The binder covered a helical surface of a ribosome recycling factor domain-containing protein from a Flavobacteriaceae bacterium.

Target sequence: MNNGESILINIPPLTQERRIELVKLAKSEAENAKVSVRNSRKDANNEIRKSEFSEDIRANYELDIQEITDKYVKKIDSIFSSKEAEILKV

Starting binder: MKRKIKRLLLKLMAGGAFPIIVELNGDEDDPSAASLVAAAKEDPDSEEVQDRMIEFLDSMEDDDD

Predicted structure:
């Protein structure tokens, strides 16, 4: 096999194999984003822990941090689901 | 209002999760989104930039159709 131009000539509409590849890339990106959100949650909690806030205020901020990060994780999952459907639809 | 907590989180997400979310959503070629990603990388401590990221994520759409 000597000819990269056979690939160019055969640039197809999305094949099933290519669709699976794109879904895997999108999933990997979604997982990376979720890991980064969770790391940001840990860092935010550490900043709250270092503060001079009272136990009551700190607990409230930690609940808010959890709630907001859970919402962003859910958005990432929703975006991925939409992306997956879009890739497979074509 | 949880704005202070959102700002802290988006500051921490500016170099990681936020650019990935923009790319995953398909907005990396949108000039407004691209400018915001660049601004977040350059100045994640800016409250203006943090607020723009919050609005971007909050306006993405689950319920806002």
């Amino acid at each position: 096999m000597n000819n990269g131009e056979s690939i160019l000539i055969n640039i197809p509409p999305l094949t099933q194999e290519r669709r699976i590849e794109l879904v895997k890339l999108a999933k990997s990106e979604a997982e990376n984003a979720k890991v980064s959100v969770r790391n940001s949650r840990k860092d935010a909690n550490n900043e709250i822990r270092k503060s001079e806030f009272s136990e009551d205020i700190r607990a409230n901020y930690e609940l808010d941090i959890q709630e907001i990060t859970d919402k962003y994780v859910k958005k990432i999952d929703s975006i991925f689901s939409s992306k997956e459907a879009e890739i497979l639809k074509v | 209002m949880k704005r202070k907590i959102k700002r802290l989180l988006l500051k921490l997400m500016a170099g990681g999760a936020f650019p990935i979310i923009v790319e995953l959503n398909g907005d990396e070629d949108d000039p407004s989104a691209a400018s915001l990603v660049a601004a977040a990388k350059e100045d994640p401590d800016s409250e203006e930039v943090q607020d723009r990221m919050i609005e971007f994520l909050d306006s993405m759409e689950d319920d806002d159709d």

The binder's first helix lay across the target's Ser40, Ala44, Tyr61, Ile68 and Tyr72, while its second reached Ala30, Ala33, Ile76 and Ile79. Charged target residues lay around this largely nonpolar strip. All structures and effects on affinity were computed, and none was measured in a laboratory. Each round mutated the current lead, initially the starting binder, at several positions together, so individual contributions could only be inferred.

## Round 1

The combination p.Ile5Ala + p.Gly16Glu + p.Ile20Gln was expected to enhance affinity and became the current lead. In the second helix, Gln20 exchanged isoleucine's packing against target Glu29 and Asn32 for a hydrogen bond to target Ser36, plausibly suiting this polar patch. Loop residue Glu16 also packed against that serine, while the smaller Ala5 gave up target Ile68.

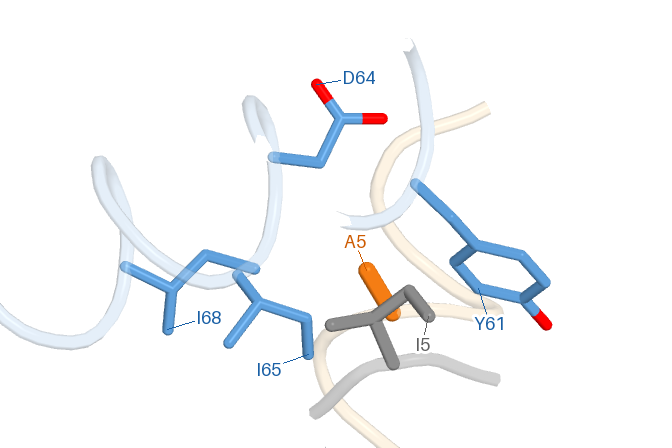
The p.Ile5Ala site beside target Tyr61, Asp64, Ile65 and Ile68, with the old side chain gray, the new one orange and target residues blue. Dashes in these pictures mark polar contacts in a single prediction; the text goes by what most predictions agree on, which may be fewer bonds.

## Round 2

With p.Ala5Val + p.Lys11Arg + p.Asp58Phe, affinity was expected to fall sharply. Val5 regained target Ile68, and Arg11 preserved a salt bridge to target Glu47. In the fourth helix, however, Phe58 could form neither aspartate's salt bridge to target Lys71 nor its hydrogen bond to target Tyr72, a likely cost.

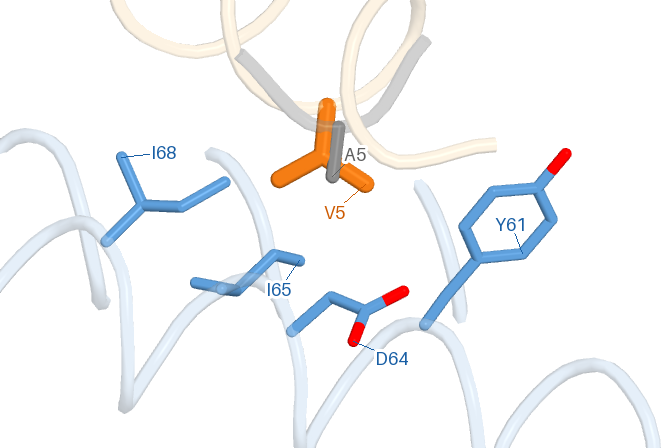
The p.Ala5Val site with target Tyr61, Asp64, Ile65 and Ile68.

## Round 3

The set p.Lys4Phe + p.Leu57Phe + p.Glu61Leu was expected to leave affinity essentially unchanged and was not retained. Phe4 added packing against target Phe53, and Leu61 against target Tyr72 and Lys75. Phe57 stayed on that tyrosine but lost a backbone hydrogen bond to the lysine. The extra nonpolar contact brought no evident net benefit.

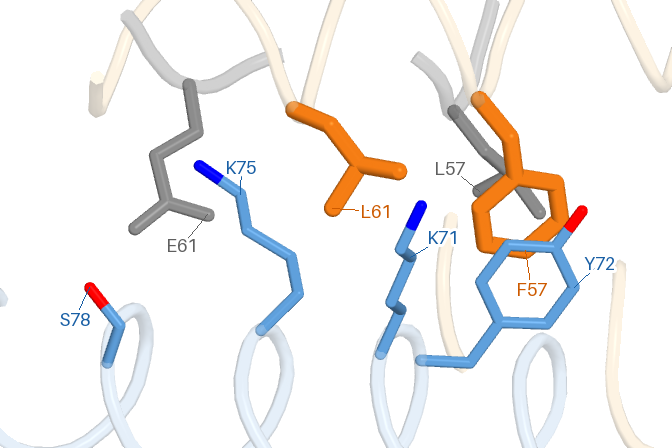
Mutations p.Glu61Leu and p.Leu57Phe near target Lys71, Tyr72 and Lys75.

## Round 4

Reduced affinity was expected from p.Met1Tyr + p.Leu12Gln + p.Glu16Val. Gln12 reproduced leucine's contacts, and Tyr1 gained target Asn60 and Tyr61. Val16 largely withdrew from target Ser36, and binder Ala5 lost target Tyr61 and Ile65, either of which may have contributed.

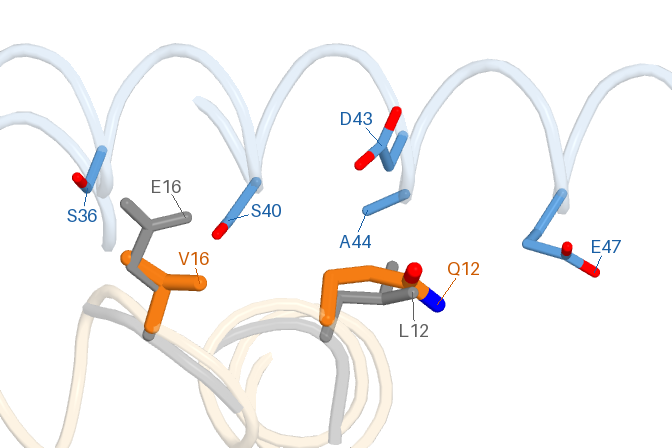
Mutations p.Leu12Gln and p.Glu16Val with target Ser36, Ser40, Asp43 and Ala44.

## Round 5

Introducing p.Leu9Asp + p.Ala17Ser + p.Leu24Met was expected to reduce affinity greatly, and no reliable binding arrangement emerged. Binder Leu9 had rested against target Ser40, Ile68 and Tyr72, where burying a carboxylate would probably be costly. The other mutations altered residues that had packed against target Val37 and Ile79, respectively.

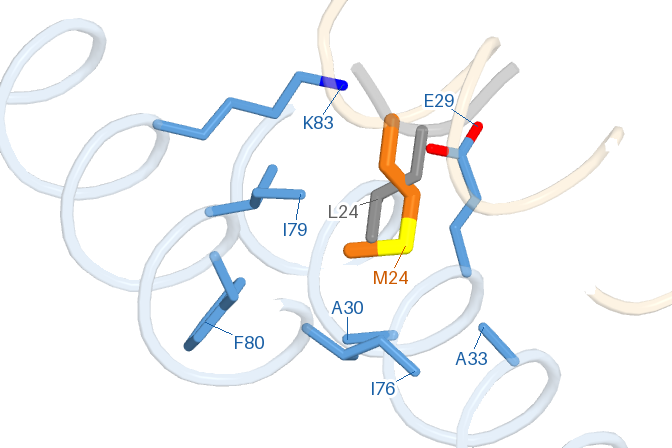
The p.Leu24Met site with target Glu29, Ala30, Ile79 and Lys83.

## Round 6

For p.Met1Leu + p.Lys6Arg + p.Leu57Lys, a large reduction in affinity was expected. Leu1 reached target Tyr61, and Arg6 still packed against target Ile68. Lys57 kept target Tyr72 but lost the backbone bond to target Lys75, and its positive charge may have been unwelcome near the target's lysines. Binder Lys11 also lost its salt bridge.

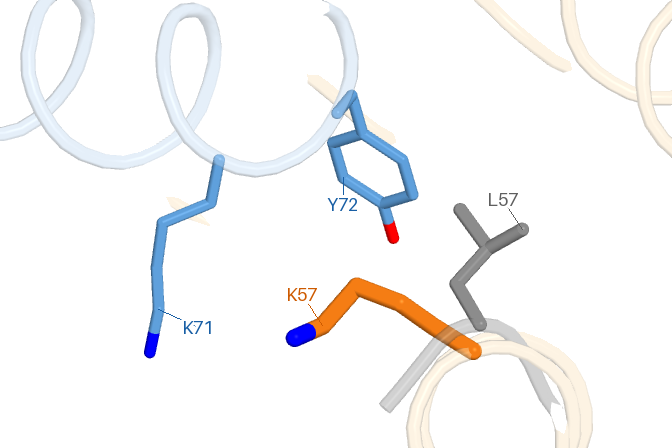
The p.Leu57Lys site with target Lys71 and Tyr72.

## Round 7

The variant p.Ile21Ala + p.Gly26Val + p.Glu61Tyr was expected to lose much affinity and could not be placed reliably on the target. Of the replaced residues, only Ile21 had made substantial contact, with target Ile76. Shortening it may have left a cavity, although replacing the flexible Gly26 could also have strained its loop.

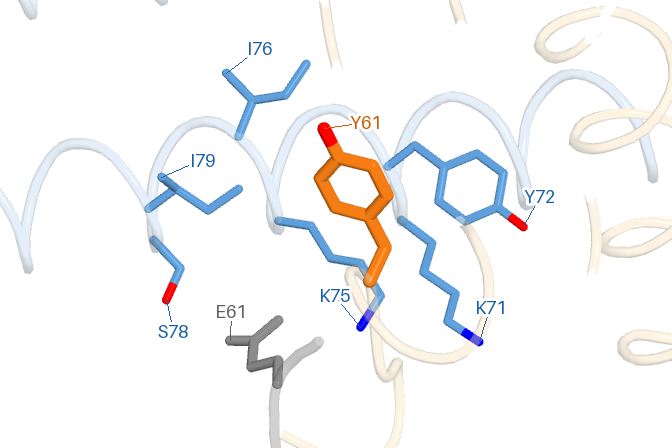
Mutation p.Glu61Tyr, overlaid on the earlier design's pose, near target Lys71, Tyr72 and Lys75.

## Round 8

Together, p.Leu9Thr + p.Leu57Phe + p.Glu61Trp were expected to reduce affinity markedly. Thr9 kept target Ile68 but no longer reached Ser40 or Tyr72. Phe57 and Trp61 made contacts like those at the same positions in the neutral round 3, suggesting that the shorter, more polar side chain at position 9 was the main liability.

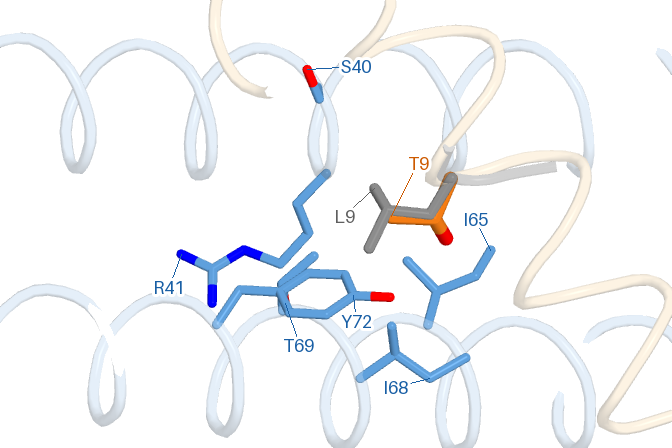
The p.Leu9Thr site with target Ser40, Ile68 and Tyr72.

## Round 9

Affinity was expected to rise with p.Leu10Val + p.Leu12Arg + p.Met60Ile, and this variant became the current lead. In the first helix, Arg12 retained leucine's contacts with target Ser40, Asp43 and Ala44 and added a salt bridge to Glu47, consistent with a long, basic side chain suiting this acidic edge. Loop residue Ile60 kept target Ile79 and gained packing and a backbone hydrogen bond with target Lys75. Val10 only grazed target Tyr72.

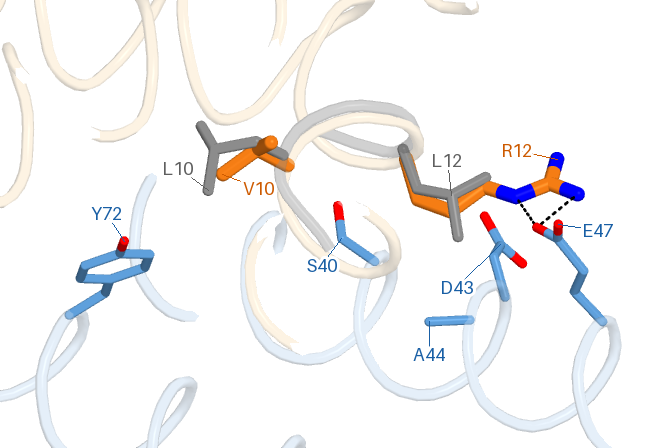
Mutations p.Leu12Arg and p.Leu10Val with target Ser40, Asp43, Glu47 and Tyr72.

## Round 10

The mutations p.Val10Tyr + p.Arg12Lys + p.Asp58Asn were expected to reduce affinity severely. Lys12 preserved the salt bridge, and Tyr10 gained a hydrogen bond to target Tyr72. The uncharged Asn58, however, lost aspartate's hydrogen bonds to target Tyr72 and Lys75, and binder Leu8 shifted off target Tyr61 and Ile65. These losses may have outweighed the gains.

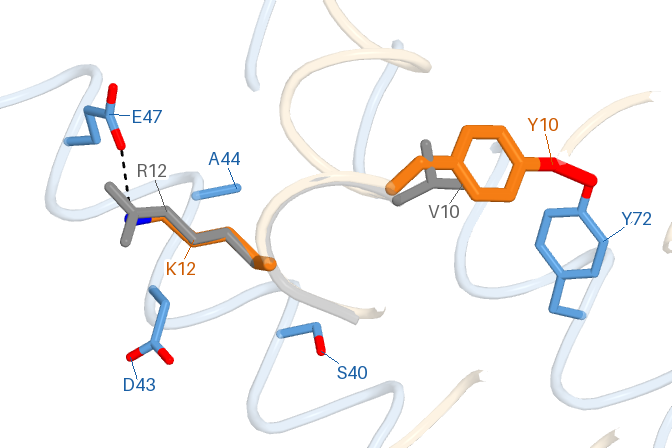
Mutations p.Arg12Lys and p.Val10Tyr with target Asp43, Glu47 and Tyr72.

## Round 11

Lower affinity was expected for p.Val10Leu + p.Val37Ala + p.Asp58Glu. Leu10 restored packing against target Tyr72, and binder position 37 remained outside the interface. Glu58 kept the negative charge but lost both hydrogen bonds, suggesting that side-chain length mattered there.

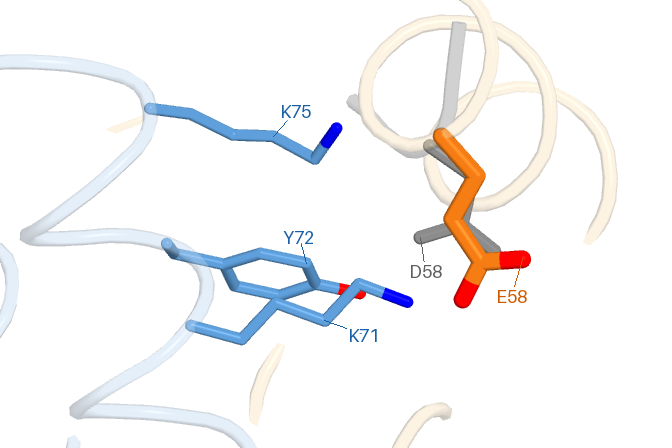
The p.Asp58Glu site with target Lys71, Tyr72 and Lys75.

## Round 12

Combining p.Met1Ile + p.Leu57Phe + p.Asp58Glu was expected to reduce affinity substantially. Phe57 retained leucine's contacts, whereas Ile1 loosened from target Tyr61 and Glu58 again formed neither hydrogen bond. The contacts did not clearly explain why the decline exceeded that of round 11.

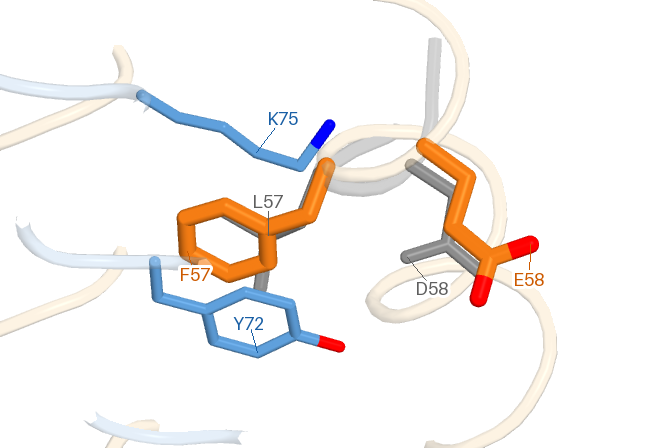
Mutations p.Leu57Phe and p.Asp58Glu with target Tyr72 and Lys75.

## Round 13

A steep drop in affinity was expected with p.Leu9Met + p.Ile21Pro + p.Leu57Pro, which gave no dependable model of the complex. Both prolines replaced helical residues that had packed against the target, at Ile76 and Tyr72. Because proline disrupts helices, the result said little about Met9 itself.

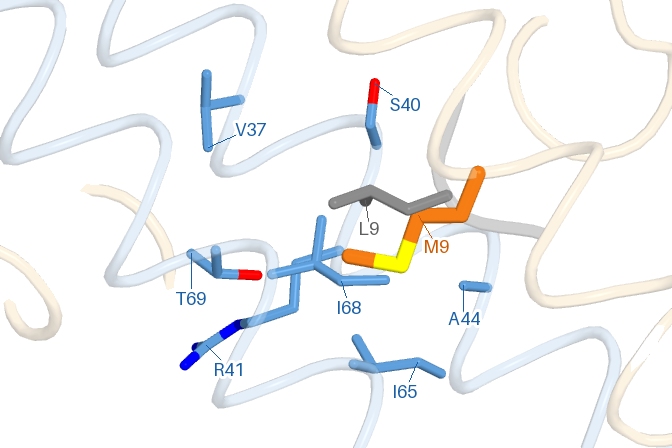
The p.Leu9Met site with target Ser40, Arg41 and Ile68.

## Round 14

The variant p.Leu8Arg + p.Met13Asn + p.Ile54Leu was expected to have far lower affinity, and its position on the target was uncertain. Binder Leu8 had packed against target Ile48, Tyr61 and Ile65, and binder Met13 against target Ser40 and Tyr72. Charged or polar replacements probably suited these surfaces poorly. Binder Ile54 had made little contact.

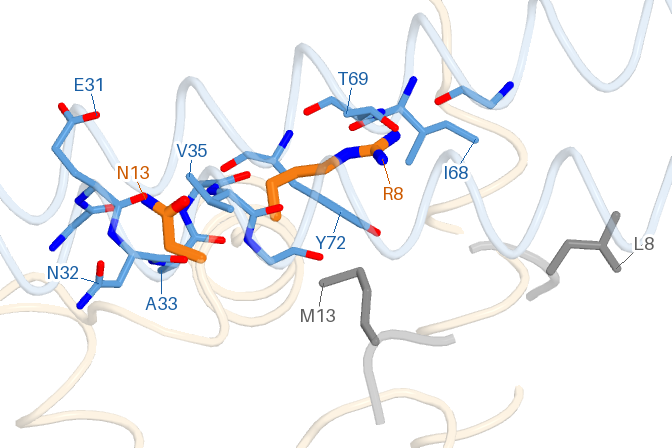
Mutations p.Leu8Arg and p.Met13Asn, overlaid on the earlier design's pose, with target residues including Ser36, Ile65, Ile68 and Tyr72.

## Round 15

With p.Gln20Gly + p.Ile54Pro + p.Asp58Asn, a major loss of affinity was expected, and no trustworthy bound structure was obtained. Glycine removed the side chain bonded to target Ser36, and asparagine removed the charge near target Tyr72 and Lys75. The glycine and proline may also have destabilized their helices.

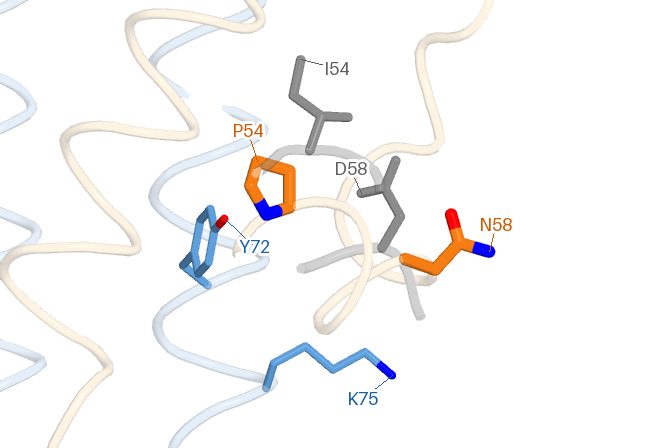
Mutations p.Asp58Asn and p.Ile54Pro with target Tyr72 and Lys75.

## Round 16

The set p.Lys2Asn + p.Ala17Leu + p.Asp62Gln was expected to reduce affinity strongly. Asn2 lost lysine's salt bridges to target Asp64 and Glu67, and Gln62 largely left target Lys75. Leu17 gained target Ala33 while binder Gln20 lost it, possibly through crowding.

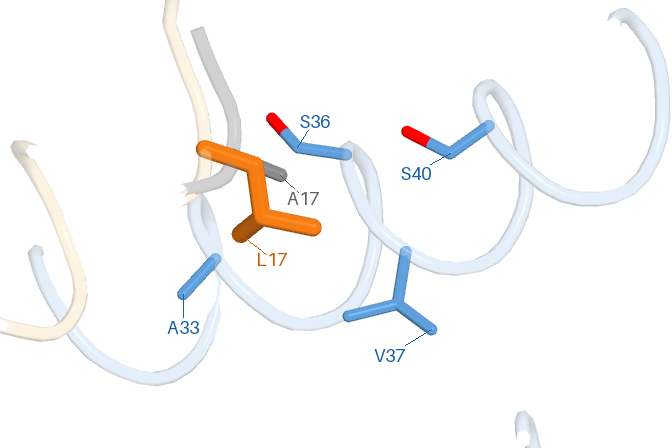
The p.Ala17Leu site with target Ala33, Ser36, Val37 and Ser40.

## Round 17

Enhanced affinity was expected from p.Met1Ser + p.Lys6Ala + p.Asp63Asn, which became the current lead. Ser1 and Ala6 largely gave up packing against target Tyr61 and Ile68, respectively. In the binder's tail, Asn63 packed against and hydrogen-bonded with target Ser78, which aspartate had only brushed. Its amide can donate hydrogen bonds, plausibly explaining the gain.

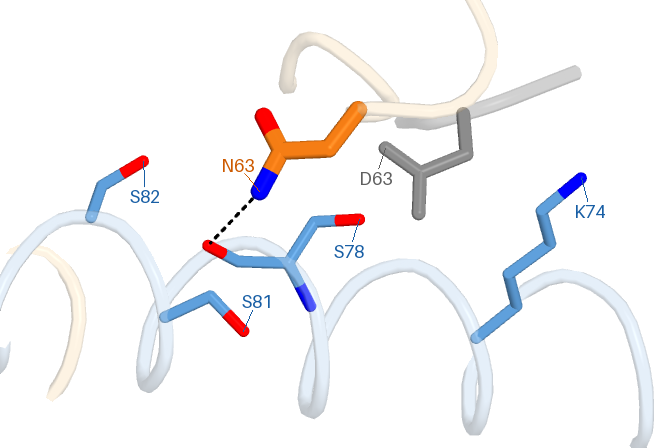
The p.Asp63Asn site with target Lys74, Ser78, Ser81 and Ser82.

## Round 18

Affinity was expected to decline greatly with p.Glu16Asn + p.Leu24Arg + p.Ile54Leu. Arg24 formed a salt bridge to target Glu29 but lost packing against Ala30 and Ile79 and a backbone bond to Lys83, apparently a poor exchange. Asn16 left target Ser36, and Leu54 remained peripheral.

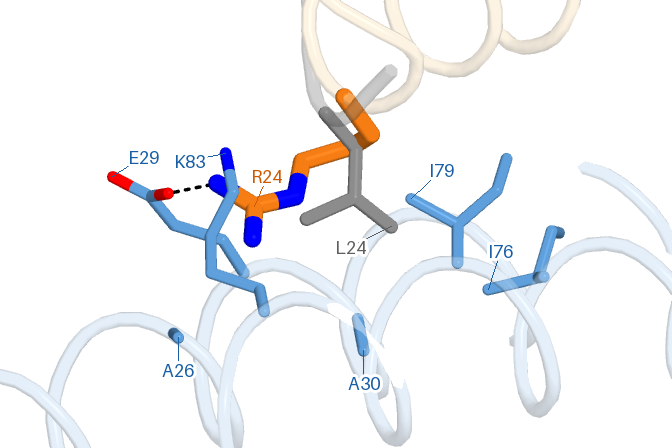
The p.Leu24Arg site with target Glu29, Ala30, Ile79 and Lys83.

## Final design and target preferences

The round 17 variant was the best overall, carrying the mutations of rounds 1, 9 and 17, with predicted affinity far above that of the starting binder.

Final binder: SKRKAARLLVKRMAGEAFPQIVELNGDEDDPSAASLVAAAKEDPDSEEVQDRMIEFLDSIEDNDD

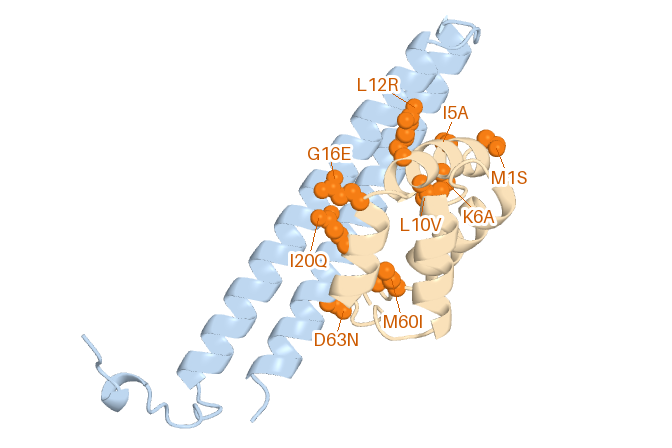
The final complex, with the target pale blue, the binder pale orange and side chains differing from the start shown as orange spheres.

The predictions favored a nonpolar core, with binder Leu8, Leu9, Met13 and Leu57 covering the target strip from Ile48 and Tyr61 to Ile68 and Tyr72, and binder Ile21, Leu24 and Ile60 covering target Ile76 and Ile79. Small alanines at binder positions 5 and 17 sufficed.

Around that core, they favored matched polar partners: binder Lys2, Lys11 and Arg12 facing target Glu67 and Glu47, binder Glu16 and Gln20 at target Ser36, and binder Asn63 at target Ser78. Binder Asp58 suited the target's Lys71 and Lys75, and every variant replacing it fared worse.

Although no mutation was tested alone, the predictions argued against shortening core side chains, making them charged or polar, placing proline in helices, and trading established packing or polar bonds for contacts elsewhere.